# Side-chain requirements for a minibinder to an aminoglycoside acetyltransferase

The chemical problem at this site is to cover hydrophobic side chains while accommodating the charged loops beside them. The target is aminoglycoside N(6')-acetyltransferase type 1 from Chlamydiota, and the binder is a 63-residue miniprotein that meets it with two helices. All structures and binding effects described here are computational estimates that only experiment could confirm.

Target sequence: MSSKFNFNFRHVTTANRQLVHSWLKQVHVSKWFYGQGLKNTLEDLDEFLQGSSLSQYWLGYDKDHPIAFFITSFIRKPDDDLTRWCIEEDDAITLDMLIGDTDYLGKGLSHILIQEFLASQFPLVAEVLIDPEATNSVAIHVYQKVGFTILGELIPSHSPNPHYMMRLNMRELMASLRLMHKEKQK

Starting binder sequence: MSEEEIEELVEQYRELKELLKEIRRLYRAGGGKDSEVYAIYEILFEAMVEAYERWREVAEEEA

Initially, the binder's first helix faces target Pro78 and the acidic stretch from Glu88 to Asp91, while its second lies across target Phe74, Trp58 and the segment from Gln121 to Val125. Each step mutates the parent sequence, the best design so far, and is compared with it. Mutated residues always belong to the binder.

## Histidine in place of Tyr52, glutamine in place of Arg56

These second-helix mutations are together predicted to stabilize the complex, and both enter the parent sequence. His52 keeps tyrosine's packing against target Phe74 and Phe122 but gives up Gln121, Leu124 and Val125. Binder Gln56 retains contact with target Trp58 and the Gln121 backbone, adding a hydrogen bond to the target's own Gln56. Binder Glu42 also gains a salt bridge to target Arg76. The shorter side chains may let the helix settle better, although their contributions cannot be separated.

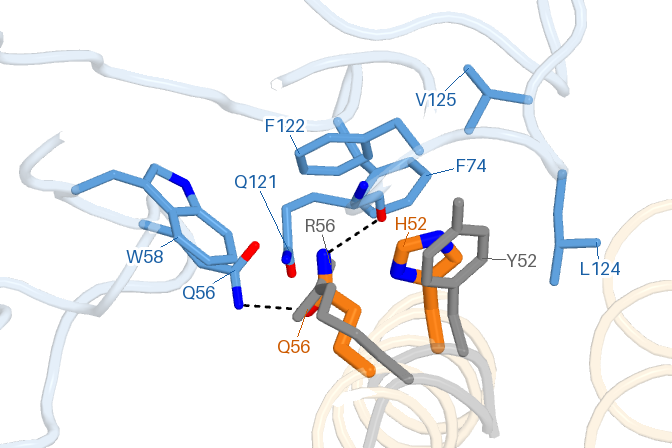
Histidine in place of Tyr52 and glutamine in place of Arg56 near target Gln56, Trp58, Phe74 and Phe122, with old side chains gray, new ones orange and target residues blue. Throughout, dashed lines are the polar contacts of just the one model drawn; the discussion ignores those that don't recur across predictions.

## Serine in place of Gln56

Predicted affinity decreases sharply, and no reliable bound arrangement emerges. Serine is probably too short to reproduce glutamine's hydrogen bonds to target Gln56 and Gln121 or its packing against Trp58.

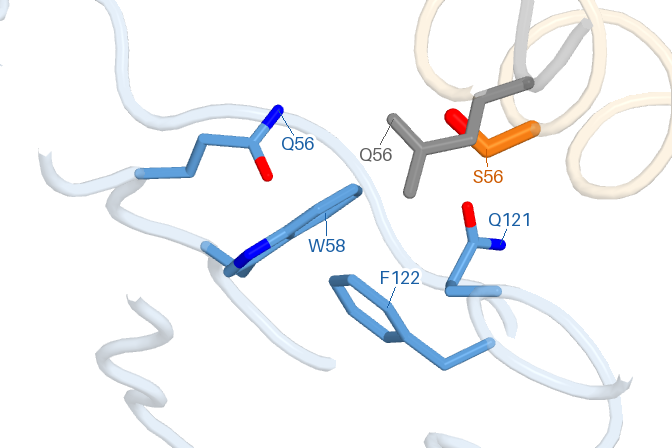
Serine in place of binder Gln56, near target Gln56, Trp58 and Gln121.

## Lysine in place of Arg28

This first-helix mutation leaves predicted affinity essentially unchanged and is not adopted. Lysine preserves the salt bridge to target Glu89 but loses hydrogen bonds to Thr83 and the Pro78 backbone, which suggests that those bonds contribute little.

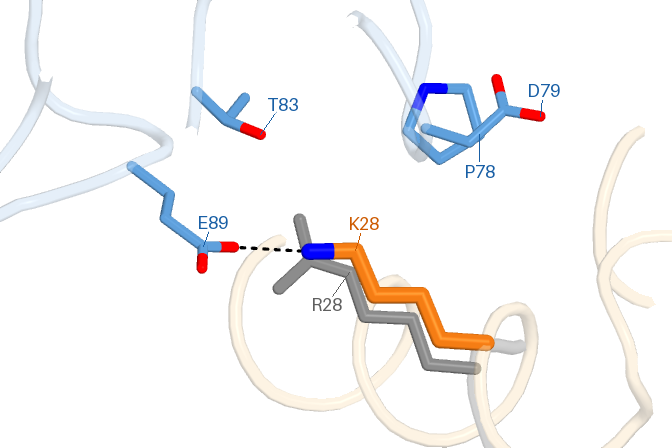
Lysine in place of Arg28, near target Pro78, Thr83 and Glu89.

## Tyrosine in place of Phe45

The variant is inferior by the score. Both rings pack from the second helix against target Leu54, Phe74, Ile75 and Arg76, and tyrosine adds a hydrogen bond to the Phe74 backbone. That bond may not repay the cost of removing water from the hydroxyl.

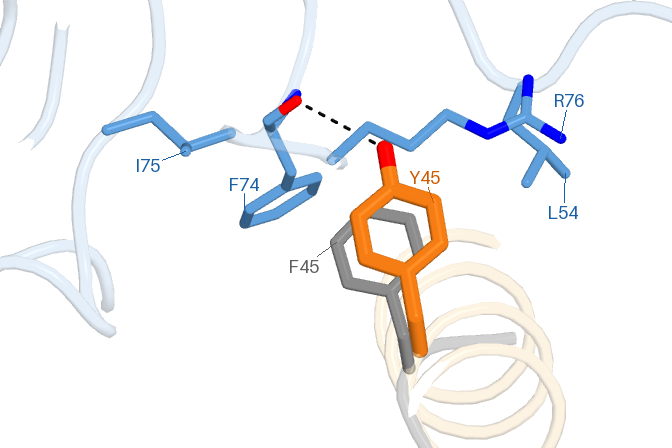
Tyrosine in place of Phe45, near target Leu54, Phe74, Ile75 and Arg76.

## Tyrosine in place of Lys21, serine in place of Glu42

This pair is predicted to destabilize the complex. Position 21, on the first helix, only grazes target Asp90 with either residue, whereas Ser42, on the second, forfeits the salt bridge to target Arg76. That loss is a plausible cause, but binder Tyr13 and Phe45 also lose some packing.

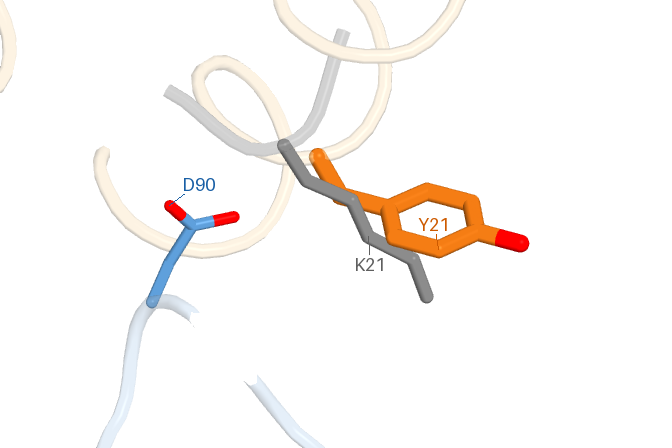
Tyrosine in place of Lys21, near target Asp90.

## Phenylalanine in place of Met48, leucine in place of His52

A large decrease in predicted affinity follows. Both new side chains still touch target Phe74, and Leu52 keeps Phe122. Elsewhere, binder Tyr13, Phe45 and Trp55 lose contact with target Phe74, Leu54 and Leu124, respectively, so one or both mutations may shift the second helix.

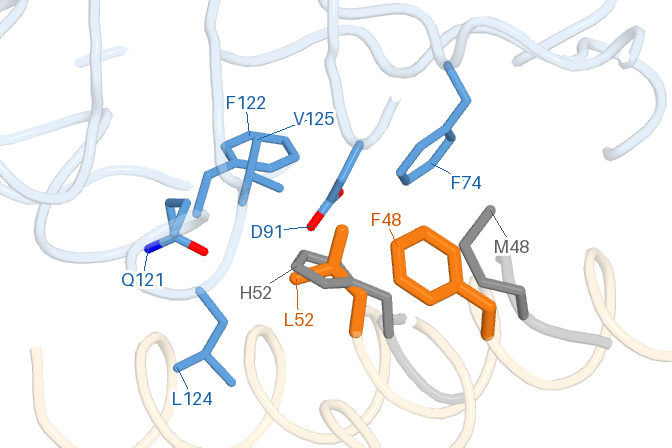
Phenylalanine in place of Met48 and leucine in place of His52, near target Phe74 and Phe122.

## Phenylalanine in place of Val10

This first-helix mutation is predicted to destabilize the complex strongly. Like valine, the ring touches target Leu124, but binder Trp55 loses that same partner and binder Phe45 loses Leu54. The extra bulk may crowd the interface.

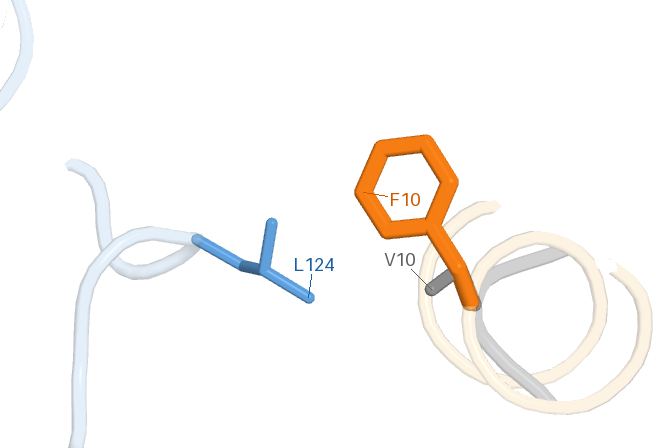
Phenylalanine in place of Val10, near target Leu124.

## Asparagine in place of Arg24, leucine in place of Phe45

Predicted affinity decreases with this combination. On the first helix, Asn24 hydrogen-bonds to target Glu89 and Asp90 but lacks arginine's salt bridge to Asp90 and its contacts with Pro78. Of phenylalanine's packing partners, Leu45 retains only target Arg76. Either loss could be responsible.

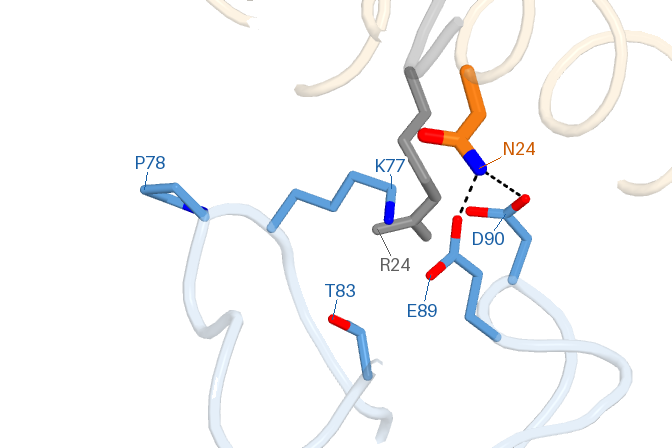
Asparagine in place of Arg24, near target Pro78, Glu89 and Asp90.

## Aspartate in place of Arg24, glutamine in place of Tyr38

The double mutant is inferior by the score. Asp24 replaces a salt bridge with a negative charge close to target Glu89 and Asp90. On the second helix, Gln38 scarcely reaches target Pro78, against which tyrosine packs. Repulsion and lost packing may both contribute.

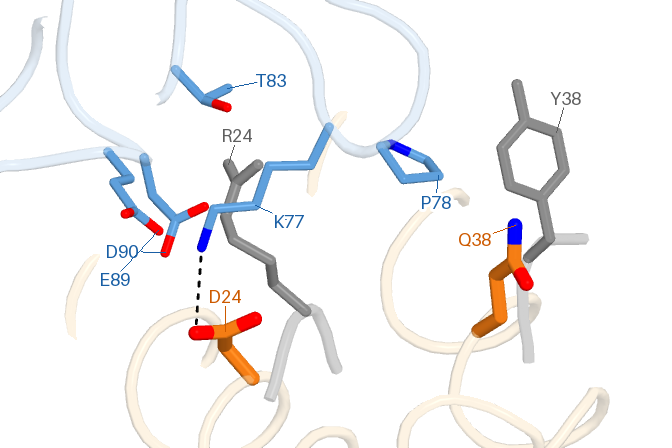
Aspartate in place of Arg24 and glutamine in place of Tyr38, near target Pro78, Glu89 and Asp90.

## Phenylalanine in place of Tyr41

This second-helix variant is about level with the parent sequence, which is retained. The ring still packs against target Pro78 but loses Lys77 and the hydrogen bond to the Arg76 backbone. A new bond from binder Arg24 to the target's Lys77 backbone may compensate.

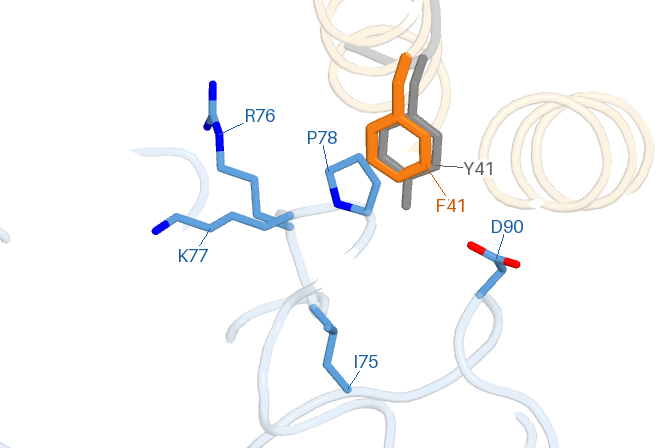
Phenylalanine in place of Tyr41, near target Arg76, Lys77 and Pro78.

## Isoleucine in place of Val10

Predicted affinity hardly moves, and valine stays. Both residues pack against target Leu124, so the position appears to tolerate a modest enlargement, unlike the earlier aromatic ring.

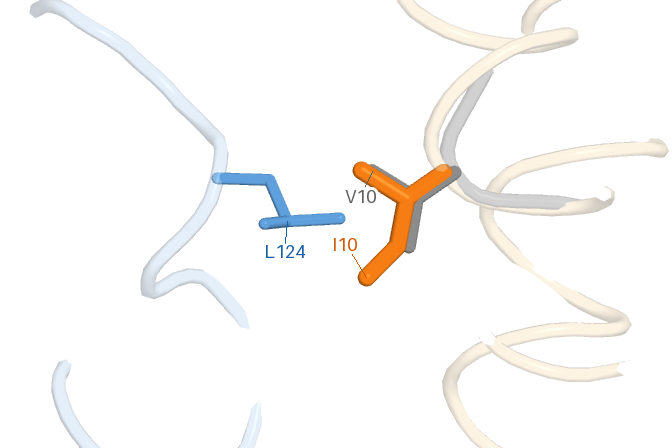
Isoleucine in place of Val10, near target Leu124.

## Glutamine in place of Glu46, aspartate in place of Gln56

Together these second-helix mutations are predicted to destabilize the complex severely, leaving no dependable model of binding. Gln46 lacks the charge that pairs glutamate with target Arg76. Asp56 is shorter than glutamine and has no amide to donate hydrogen bonds near target Gln56 and Gln121. Neither effect is isolated.

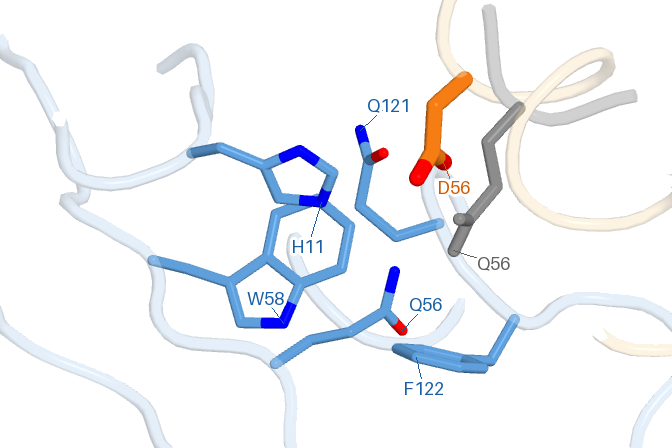
Aspartate in place of binder Gln56, near target Gln56, Trp58 and Gln121.

## Methionine in place of His52

The mutation lowers predicted affinity. Methionine keeps target Phe74 and Phe122 and adds Leu124, but the bridge from binder Glu42 to target Arg76 disappears, as does some packing by binder Tyr13 and Phe45. As with leucine, the seating of the whole helix may matter more than local hydrophobic contact.

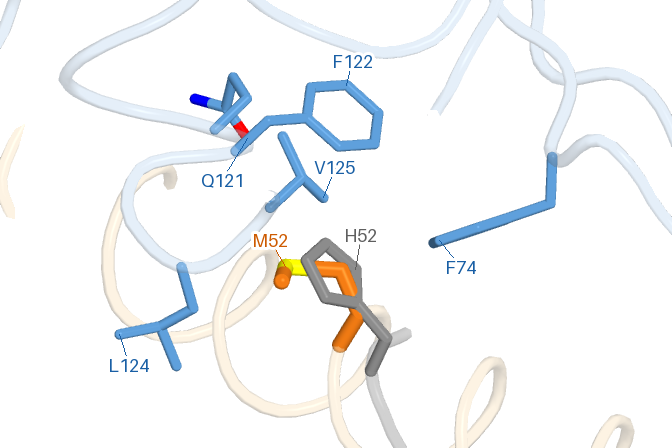
Methionine in place of His52, near target Phe74, Phe122 and Leu124.

## Glutamate in place of Phe45, methionine in place of Trp55

This design is far inferior by the score, and its placement on the target is uncertain. The second helix loses the rings that cover the target's Phe74 region and its Pro123 and Leu124. Placing a carboxylate against a largely nonpolar patch probably adds a further cost.

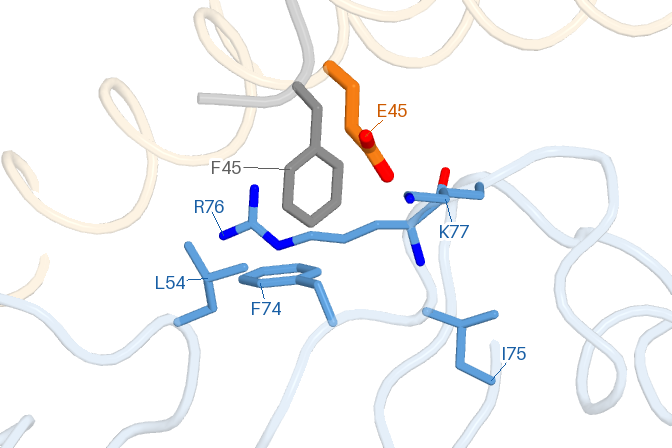
Glutamate in place of Phe45, near target Leu54, Phe74, Ile75 and Arg76.

## Histidine in place of Tyr41

Predicted affinity increases greatly, and His41 joins the parent sequence. Histidine keeps tyrosine's hydrogen bond to the target's Arg76 backbone and its packing against Pro78, while releasing Lys77. Binder Arg24 gains hydrogen bonds to the backbone of target Ile75 and Arg76. Since phenylalanine brings no gain, the smaller polar ring may be what lets arginine reach this part of the loop.

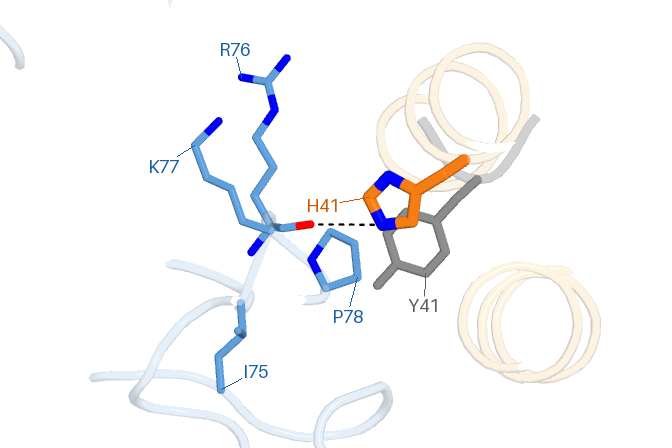
Histidine in place of Tyr41, near target Ile75, Arg76, Lys77 and Pro78.

## Tryptophan in place of Tyr27

No appreciable change in stability is predicted, so tyrosine remains. Either ring packs from the first helix against target Pro78, and the larger one finds no additional partner.

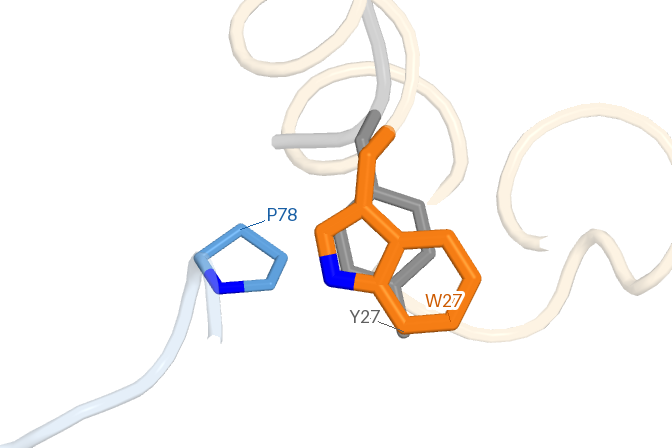
Tryptophan in place of Tyr27, near target Pro78.

## Glutamine in place of Glu42

This mutation is predicted to destabilize the complex. The neutral amide makes only marginal contact with target Arg76, and binder Arg24 loses its bond to that residue's backbone, although it gains a salt bridge to target Glu89. Because glutamine resembles glutamate in size, the charge is probably what matters.

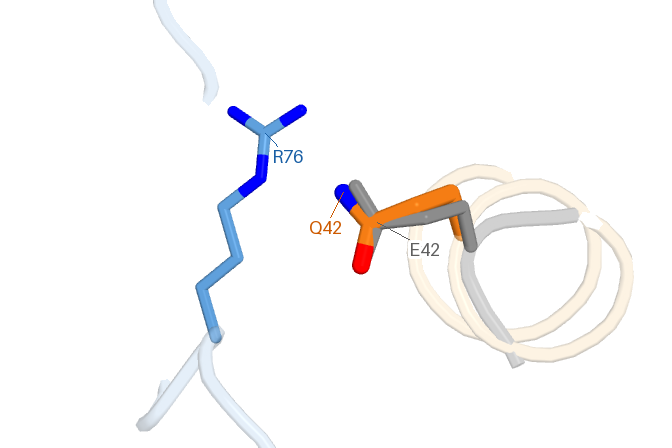
Glutamine in place of Glu42, near target Arg76.

## What the target asks of a binder

The best design carries His41, His52 and Gln56. It is far superior to the starting sequence by the score, and its interface is modelled with confidence.

Final binder sequence: MSEEEIEELVEQYRELKELLKEIRRLYRAGGGKDSEVYAIHEILFEAMVEAHERWQEVAEEEA

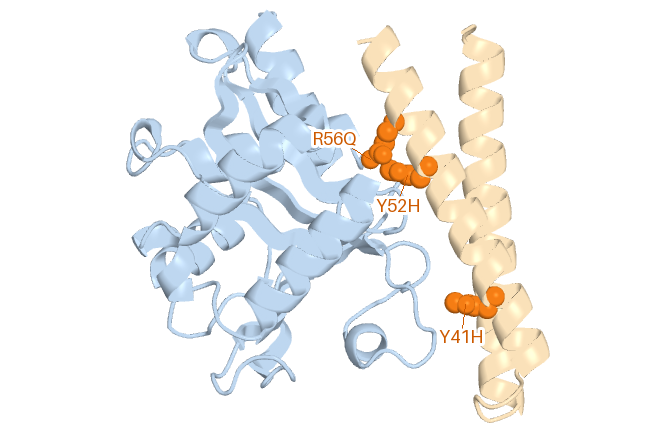
The final complex, with the target pale blue, the binder pale orange and the side chains that differ from the start as orange spheres.

Along the target's charged loops, the predictions favor histidine at binder position 41, with Arg24 bonding to the backbone and pairing with target Asp90. They favor glutamate at 42, and possibly 46, opposite target Arg76. Arginine or lysine serves at 28, and tyrosine or tryptophan at 27.

Over the hydrophobic surface, they favor phenylalanine at binder position 45 and histidine at 52 against target Phe74, with Trp55 and a valine or isoleucine at 10 against target Leu124. Glutamine at 56 supplies the reach and hydrogen bonding for target Gln56 and Gln121.

The predictions argue against an aromatic ring at binder position 10, a hydroxyl on the ring at 45, methionine at 52, a short side chain at 56 and loss of the charge at 42. Evidence against an acid at 24 or 45 comes only from paired mutations and is less certain.